The target was a DinB-like domain-containing protein from Bacteroidota.

Target sequence: MKVNAFIASRLEELDAYKKQFENVFYFLEEDELFFIPRDEKWSAIECIEHINNLNEVYLPQLTEVCKKKNASQKELIELSWWQKRLRNMMSPLDHPKSKKIRTRTKLQPRRIQNPDHKISAQKVMENFISDLSQLEKIIRIIPESPELRNTRVMSAAPPIKFKSITALEMLIPHIGRHLSQAERILSGGNVEKQAKLKNEDLIFPGRDS

Starting minibinder, 72 residues: SEEEEIEKQVKAMFKEYDKFIEENPGLSLEEAFQEFADQYLYRFLNGEGNFDHLDEQMDELEKRYKRELRAQ

Predicted starting complex, target first:
């Protein structure tokens, strides 16, 4: 694959996620963001927090790799079959080749890790936007930083390491996976909220029987 | 050394792959490769086992598959 085609494709994905975030989540009220439907473990904002948790494992390391500008200058990116398979495994769950993956304790939303910890929805959203901007910058400099192809980074499951390009190919679809999960959670919450309001509006004195 | 550890992990993976092929004789070469690789990657994603050198293991598995495919 030509490097410029790879970059354009991945930037289009990130742009779509940014637009999805801005259109669906950015202007929601806090009660919508924090609502957890009966059959869900996370709120919509906690799905976004989880995206940040994984991205922030990798972003400092990937940024450091990008400072090494004197590596090989190839015009092509050759992804292995298994790297493409990993990308598909991390894709949204409605993708036919995706897999359900157990969330490591350290990557869970803060509420699950420590029930006394409270998060700021505004801070989570600011970090999401900032992390996406950092990913865009990393992707744009791939032609100038061939080290992104071969330099290994520590994964979210130490001591496991893999190449920086493998990390990028996992992070990008992971954003889509959990934004889709967050949208499903909002849809479930809206149905439950509407049903509750409907019952309250229709309940008259003496219906407790 | 790191190179020796990589060779050790690649050999261990191939031992698992050979066992998988023996236990699944009805699978084609392609099916055996894809199914084993899927299971191995899935274990990695769930943090199961020791995969310090996953890239090298998976690259060597794919190289073996390509050699065997050409030999058919």
């Amino acid at each position: 694959m030509k490097v410029n085609a790879f970059i354009a494709s991945r930037l289009e994905e990130l742009d779509a996620y940014k637009k999805q975030f801005e259109n669906v989540f950015y202007f929601l009220e806090e009660d919508e963001l924090f609502f957890i439907p009966r059959d869900e473990k996370w709120s919509a904002i906690e799905c976004i927090e989880h995206i940040n948790n994984l991205n922030e494992v990798y972003l400092p390391q990937l940024t450091e790799v990008c400072k090494k500008k004197n590596a090989s200058q190839k015009e092509l990116i050759e992804l292995s079959w298994w790297q493409k398979r990993l990308r598909n495994m991390m894709s949204p769950l409605d993708h036919p080749k995706s897999k359900k993956i157990r969330t490591r304790t350290k990557l869970q939303p803060r509420r699950i890790q420590n029930p006394d910890h409270k998060i700021s929805a505004q801070k989570v959203m600011e970090n999401f936007i900032s992390d996406l901007s950092q990913l865009e910058k990393i992707i744009r400099i791939i032609p100038e930083s061939p080290e992104l192809r071969n330099t290994r980074v520590m994964s979210a499951a130490p001591p496991i390491k893999f190449k920086s390009i493998t990390a990028l190919e996992m992070l990008i679809p992971h954003i889509g996976r959990h934004l889709s999960q967050a949208e499903r959670i909002l849809s479930g919450g809206n149905v439950e909220k509407q049903a509750k309001l409907k019952n309250e509006d229709l309940i008259f004195p003496g219906r407790d029987s | 050394s790191e190179e020796e550890e990589i060779e050790k992990q690649v050999k261990a993976m191939f031992k698992e792959y050979d066992k998988f092929i023996e236990e699944n004789p009805g699978l084609s070469l392609e099916e055996a490769f894809q199914e084993f690789a899927d299971q191995y990657l899935y274990r990695f994603l769930n943090g199961e086992g020791n995969f310090d050198h996953l890239d090298e293991q998976m690259d060597e598995l794919e190289k073996r598959y390509k050699r065997e495919l050409r030999a058919q």

All structures and outcomes described here were predicted rather than measured, and real binding may differ.

Round 1 made the swaps F44M and E62W in the binder, and the variant was predicted to bind less strongly than the starting design. In helix 2, Phe44 had rested against the target's Leu86, Ile160, Phe162 and Met170, whereas methionine reached only Ile160 and Phe162. In helix 3, Trp62 still touched the target's Trp81 but lacked the hydrogen bond that Glu62 had made to its backbone. Either loss could have contributed, and the starting design was retained.

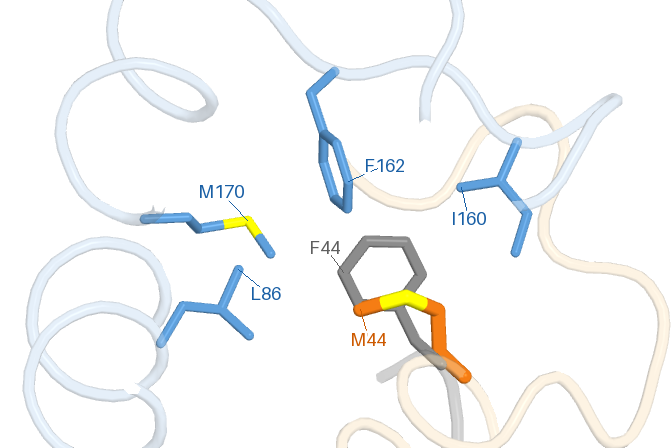
F44M beside target residues Leu86, Ile160, Phe162 and Met170, with the old side chain in gray, the new one in orange and the target's residues in blue. Throughout, dashed lines are the polar contacts of just the one model drawn; the description keeps to bonds found in a majority of the models.

Round 2, E56Q, M58K and E62S: modelled binding deteriorated sharply versus the starting design. These helix 3 swaps came with a different binding pose. The salt bridge from Glu56 to the target's Arg152 disappeared, and Ser62 lay against the target's Pro159, having left Ser80 and Trp81. Met58 had covered the target's Trp82, but lysine sat by Ile160 and near the like-charged Arg104. The swaps were discarded.

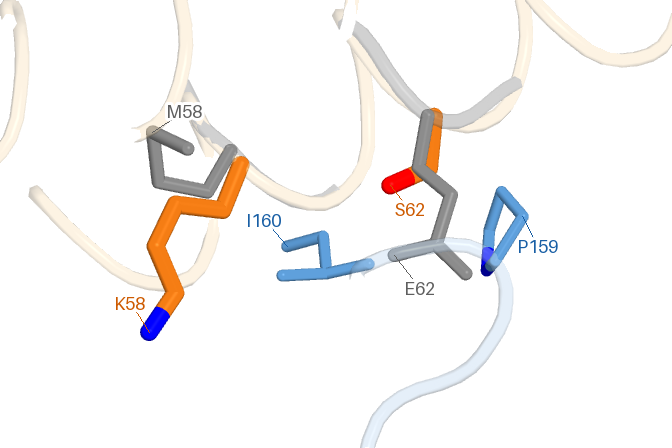
E62S and M58K with target residues Pro159 and Ile160, the old binder superimposed on the new pose.

With L41V, F51V and E62T introduced in round 3, the predicted affinity of the binder for the target fell steeply. The binder could not be placed reliably, so its new contacts were unknown. Previously, Leu41 in helix 2 had met the target's Trp82, Arg85 and Met89, the loop residue Phe51 had met Ile160, and Glu62 had bonded to the Trp81 backbone. The shorter replacements may have failed to reach these partners, and none was kept.

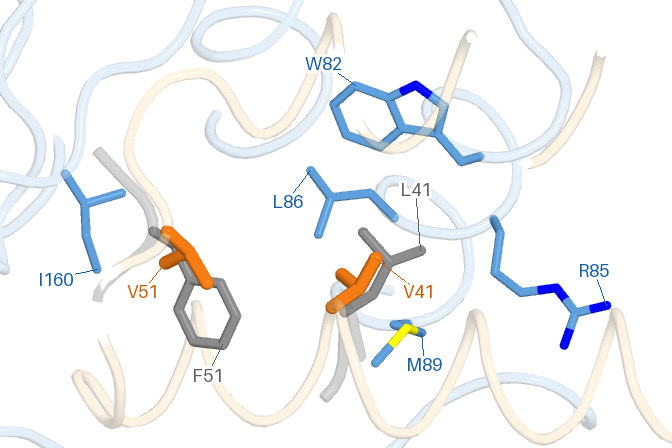
L41V and F51V with target residues Trp82, Arg85, Leu86, Met89 and Ile160.

Round 4 tested L41P alone, and this variant was expected to bind far less strongly than the starting design. Again, no dependable pose emerged. Proline lacks both the backbone amide hydrogen that a helix needs and the reach of leucine, so it may have distorted helix 2 while giving up contact with the target's Trp82, Arg85 and Met89. Leu41 stayed.

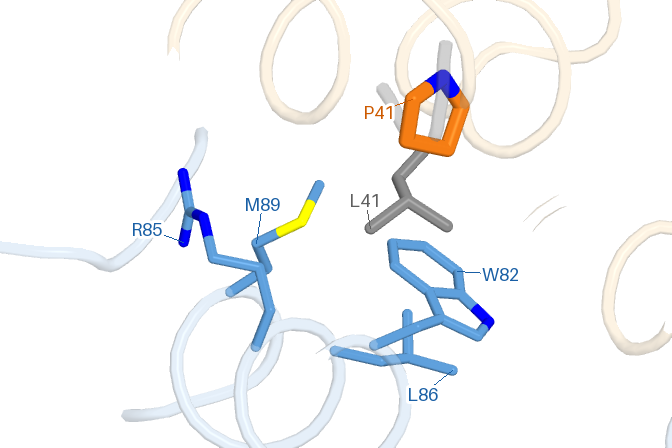
L41P with target residues Trp82, Arg85, Leu86 and Met89.

Round 5, F51Y, L54A and E62M: computed binding deteriorated greatly versus the starting design, which remained in place. Tyr51 preserved the loop's contact with the target's Ile160. In helix 3, Leu54 had only grazed the target's Lys161, and alanine had no lasting partner. Met62 stayed against the target's Trp81 without bonding to its backbone. That loss echoed round 1, although the accompanying swaps prevented a firm attribution.

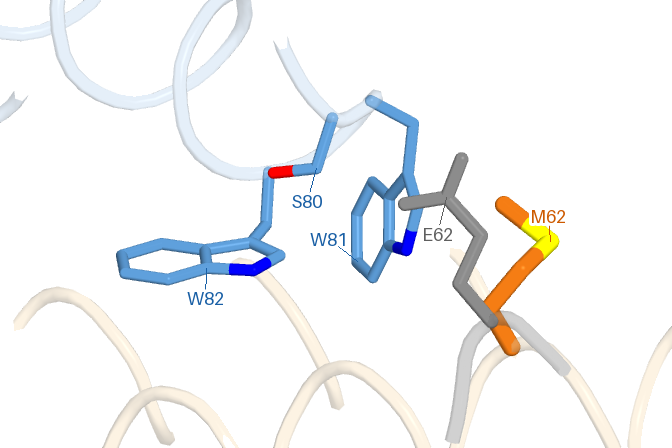
E62M with target residues Ser80, Trp81 and Trp82.

With L41H introduced in round 6, predicted affinity dropped far below that of the starting design, and the swap was rejected. Histidine kept contact with the target's Met89 but lost Trp82 and Arg85. The binder's Asp59 also lost its hydrogen bonds to the target's Ser80 and Trp82. A polar ring appeared to be a poor substitute for leucine against this largely hydrophobic stretch of target helix.

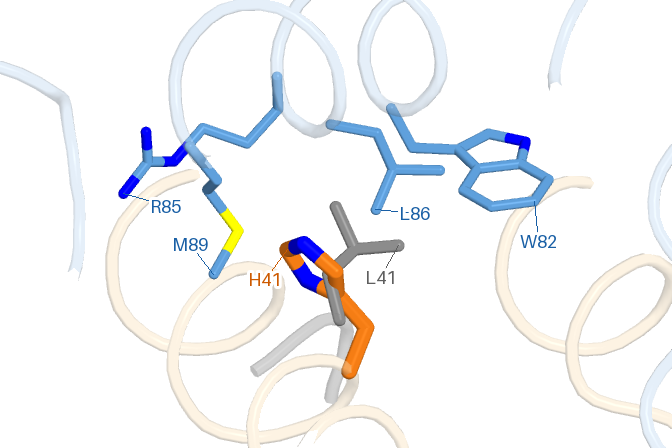
L41H with target residues Trp82, Arg85, Leu86 and Met89.

Round 7 combined Q34F, F51Y and D55E, giving a variant predicted to bind more strongly than the starting design. In helix 3, Glu55 preserved the aspartate's hydrogen bonds to the target's Thr166 and Lys163 backbone, and its longer side chain also pressed against Thr166. Phe34 in helix 2 lay on the target's Trp81, as glutamine had, while Tyr51 only brushed Ile160. This round could not separate their contributions, and all three swaps were carried forward in the best design so far.

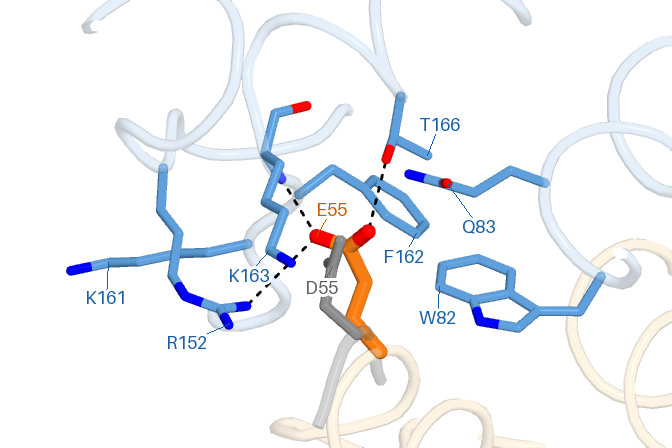
D55E with target residues Trp82, Gln83, Arg152, Lys161, Phe162, Lys163 and Thr166.

Round 8, E56Q: modelled binding deteriorated versus the best design so far. Glu56 in helix 3 had formed a salt bridge with the target's Arg152, whereas glutamine made only marginal contact with it. Because the two side chains are similar in size, the result suggested that the negative charge was what mattered here. Glu56 was retained.

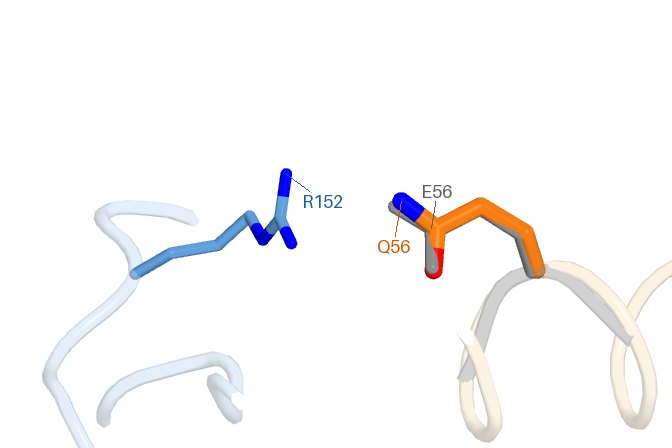
E56Q with target residue Arg152.

With N46E and E62L introduced in round 9, computed affinity fell sharply, and neither swap was adopted. Glu46 in helix 2 maintained the asparagine's hydrogen bond to the backbone of the target's Arg102 and added close contact with Ile101 and Arg102. Leu62 remained on the target's Trp81 but could not reproduce the glutamate's bonds to the Trp81 and Trp82 backbone. The loss at position 62 was the more evident explanation, though it was not isolated.

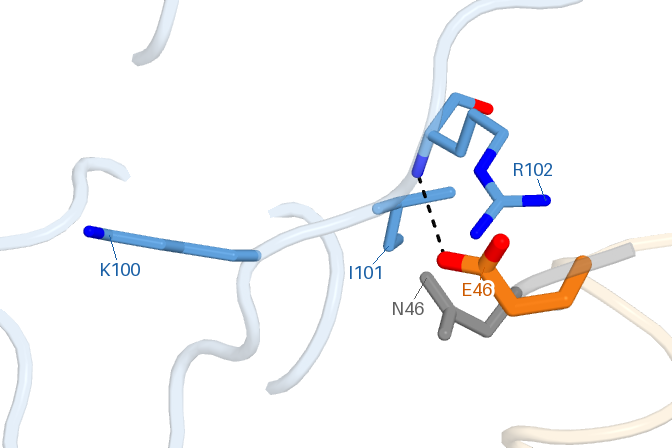
N46E with target residues Lys100, Ile101 and Arg102.

The D38T and Y51F variant of round 10 was expected to bind more strongly than the best design so far. In helix 2, Thr38 replaced the aspartate's salt bridge to the target's Arg85 with a hydrogen bond. The restored Phe51 skimmed the target's Ile160 much as tyrosine had, and the binder's Tyr42 lost its bond to the target's Lys100 backbone. These contacts did not readily explain the gain. Both swaps were carried forward.

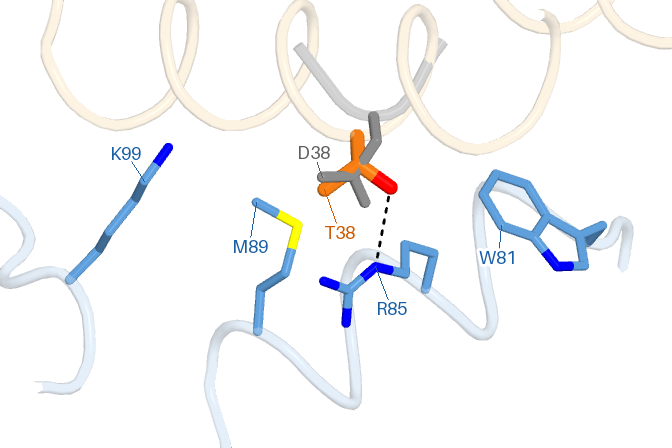
D38T with target residues Trp81, Arg85, Met89 and Lys99.

Round 11, F44L, D59H and E62Q: predicted binding deteriorated greatly versus the best design so far. Leu44 still met the target's Ile160 and Phe162. In helix 3, however, His59 had no stable partner, whereas aspartate had hydrogen-bonded to the target's Trp82 and paired with the charge of Lys163. Gln62 lost the bonds to the target's Trp81 and Trp82 backbone. Removing these carboxylates plausibly loosened helix 3 from the target, and the swaps were dropped.

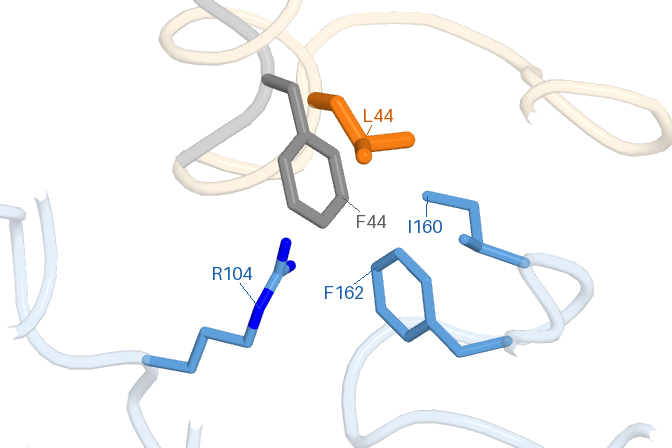
F44L with target residues Arg104, Ile160 and Phe162.

With G47Q, F51W and M58Y introduced in round 12, modelled affinity fell steeply. Each larger side chain made more contact with the target: Gln47 and Trp51 in the loop lay against Arg104 and Ile160, respectively, and Tyr58 reached Trp81 as well as Trp82. However, the binder's Asp59 and Glu62 both lost hydrogen bonds to the target's Trp82. The added bulk may have disturbed these polar contacts, and the variant was set aside.

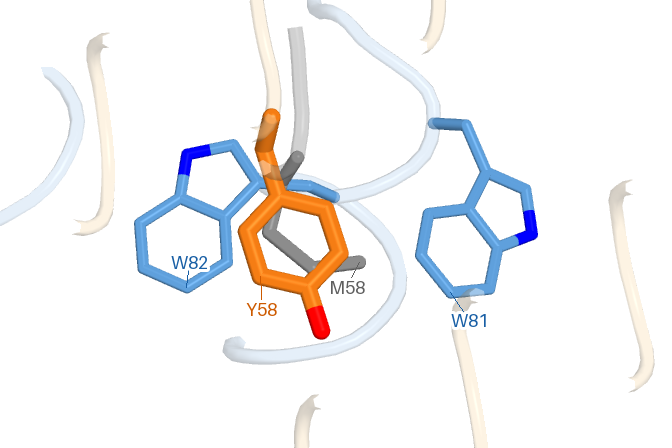
M58Y with target residues Trp81 and Trp82.

Round 13 produced the F34L, L41F and N46M variant, which was predicted to bind far less strongly than the best design so far. Leu34 stayed on the target's Trp81, while Phe41 touched Leu86 in place of Arg85 and kept Trp82 and Met89. Met46 gave up the asparagine's hydrogen bonds with the target's Arg102 and scarcely reached Lys100. Crowding at position 41 and lost bonding at position 46 were both possible causes. No swap was kept.

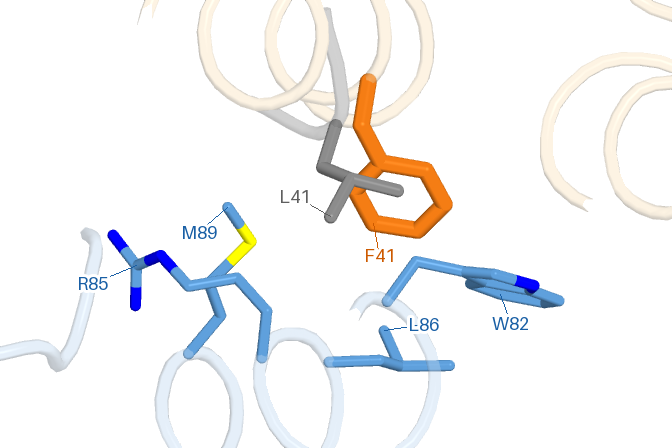
L41F with target residues Trp82, Arg85, Leu86 and Met89.

Round 14, F34L, T38L and G47Y: computed binding deteriorated sharply, leaving the best design so far unchanged. Leu34 again met the target's Trp81, and Leu38 exchanged the hydrogen bond to Arg85 for nonpolar contact with Trp81 and Arg85. Where Gly47 had hardly engaged the target, Tyr47 spread across Arg102, Thr103, Arg104 and Ala157 and bonded to the Arg102 backbone. These added contacts did not explain the decline, which may have reflected the loss of the threonine hydroxyl or of glycine's flexibility in the loop.

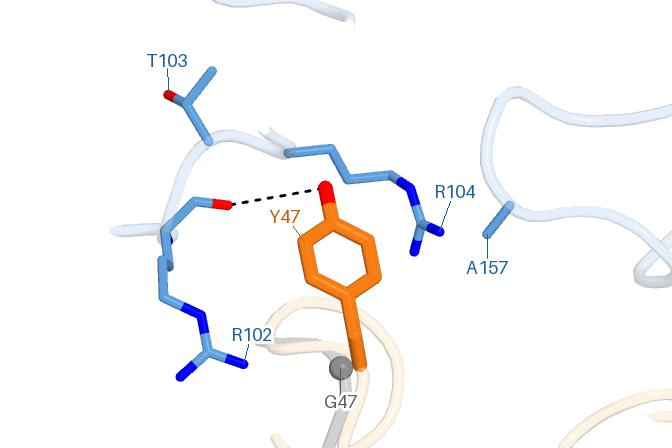
G47Y with target residues Arg102, Thr103, Arg104 and Ala157.

With F33V and N46Y introduced into helix 2 in round 15, expected affinity fell by a wide margin. Val33 still touched the target's Trp81, but Tyr46 leaned on Arg102 without the hydrogen bonds that asparagine had made. The binder's Leu41 and Leu45 also lost contact with the target's Arg85 and Met89, respectively. As in round 13, the result was consistent with a need for compact hydrogen bonding at position 46, without proving it. Both swaps were discarded.

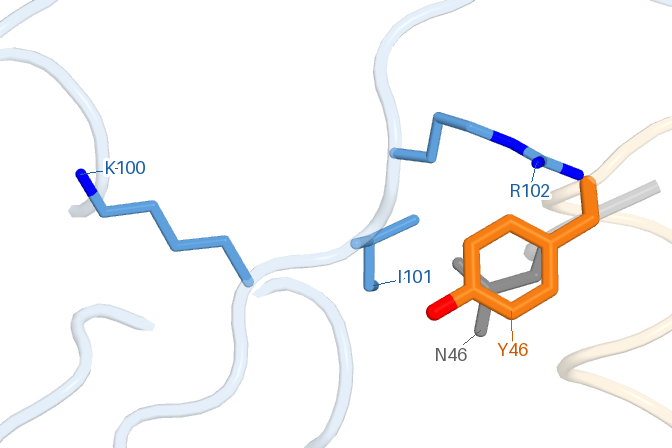
N46Y with target residues Lys100, Ile101 and Arg102.

Round 16 tested E55D alone, and the variant was predicted to bind less strongly than the best design so far. Aspartate still bonded to the target's Thr166 and Lys163 backbone but no longer fitted closely against Thr166. The backbone of the binder's Asn46 also lost its bond to the target's Arg102. This reversal isolated one swap from round 7 and suggested that the extra methylene of glutamate seated the binder better. Glu55 stayed.

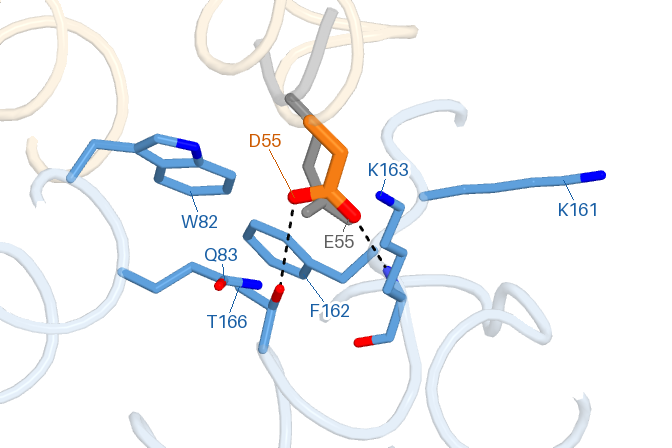
E55D with target residues Trp82, Gln83, Lys161, Phe162, Lys163 and Thr166.

Round 17, F34Q: modelled binding improved over the best design so far, and the swap was carried forward. The restored glutamine lay against the target's Trp81, as phenylalanine had. The binder's Tyr42 regained its bond to the target's Lys100 backbone, while Glu55 lost its close fit against Thr166 but kept the hydrogen bond, so that fit was apparently dispensable. The local contacts did not explain the preference for glutamine, but the result implied that round 7 had not owed its gain to Phe34.

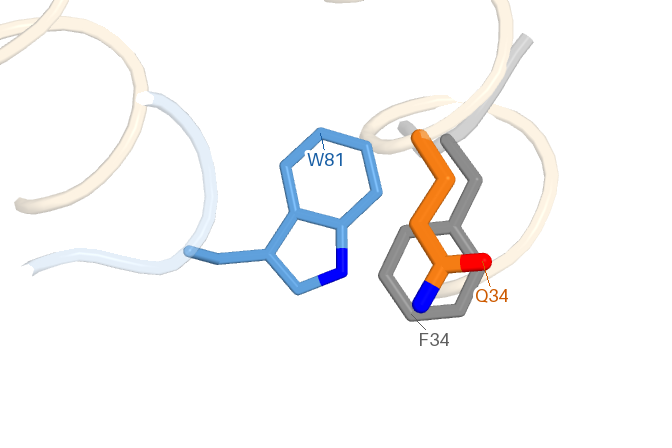
F34Q with target residue Trp81.

With F44Q and E55R introduced in round 18, predicted affinity fell far below that of the best design so far. Gln44 lost the phenylalanine's hydrophobic contact with the target's Ile160 and Phe162, along with its backbone bond to Arg104. Arg55 lost the hydrogen bonds to the target's Lys163 and Thr166 and brought a positive charge close to Arg152 and Lys163. Poorer packing and charge repulsion probably both contributed, and the swaps were rejected.

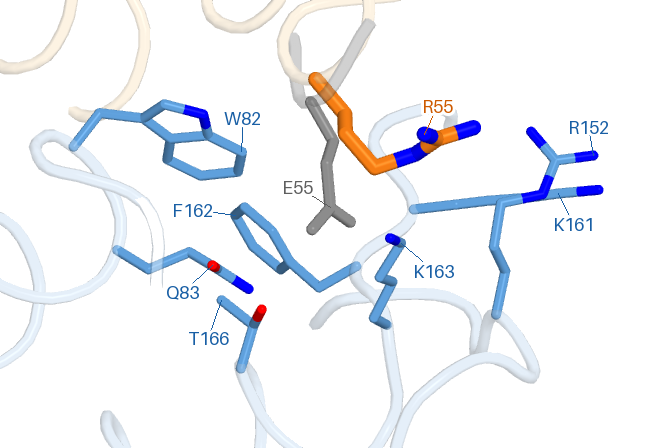
E55R with target residues Trp82, Gln83, Arg152, Lys161, Phe162, Lys163 and Thr166.

The best design overall came from round 17. It differed from the start only by D38T and D55E and was predicted to bind far more strongly, with a confidently modelled interface.

Final sequence: SEEEEIEKQVKAMFKEYDKFIEENPGLSLEEAFQEFATQYLYRFLNGEGNFDHLEEQMDELEKRYKRELRAQ

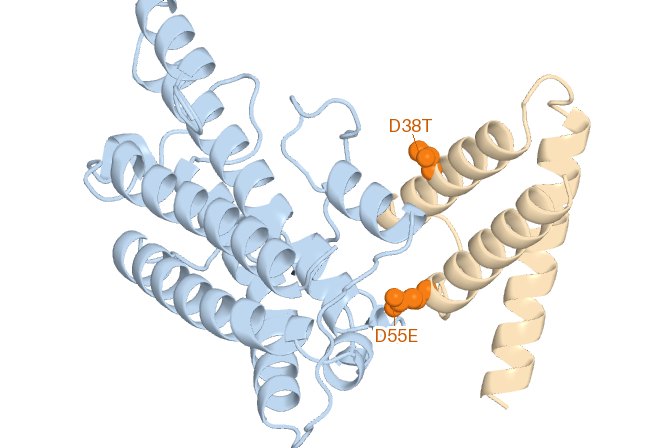
The whole final complex, with the target in pale blue, the binder in pale orange and the side chains changed by D38T and D55E as orange spheres.

Overall, the predictions favored a binder with a hydrophobic face on helix 2 and an acidic face on helix 3. On helix 2, Leu41 fitted against the target's Trp82, Arg85, Leu86 and Met89, Phe44 covered Ile160 and Phe162, and the unvaried Leu45 met Leu86, Met89 and Ile101. Polar residues suited the margins: glutamine was preferred to phenylalanine at position 34, and Asn46 hydrogen-bonded with the target's Arg102. Thr38, bonded to the target's Arg85, also appeared beneficial, although it was never tested alone.

On helix 3, single swaps supported glutamate at position 55, facing the target's Lys163 backbone and Thr166, and a negative charge at position 56, facing Arg152. Combined swaps gave less direct support for Asp59, beside the target's Trp82 and Lys163, and for Glu62, at the Trp81 and Trp82 backbone. The predictions argued against proline or histidine at position 41 and, less directly, against a polar residue at 44, bulky replacements at 46 and 47, and positive charge at 55 or 58. They favored preserving the hydrogen bonds and charge pairs of helix 3 over adding contact with larger side chains.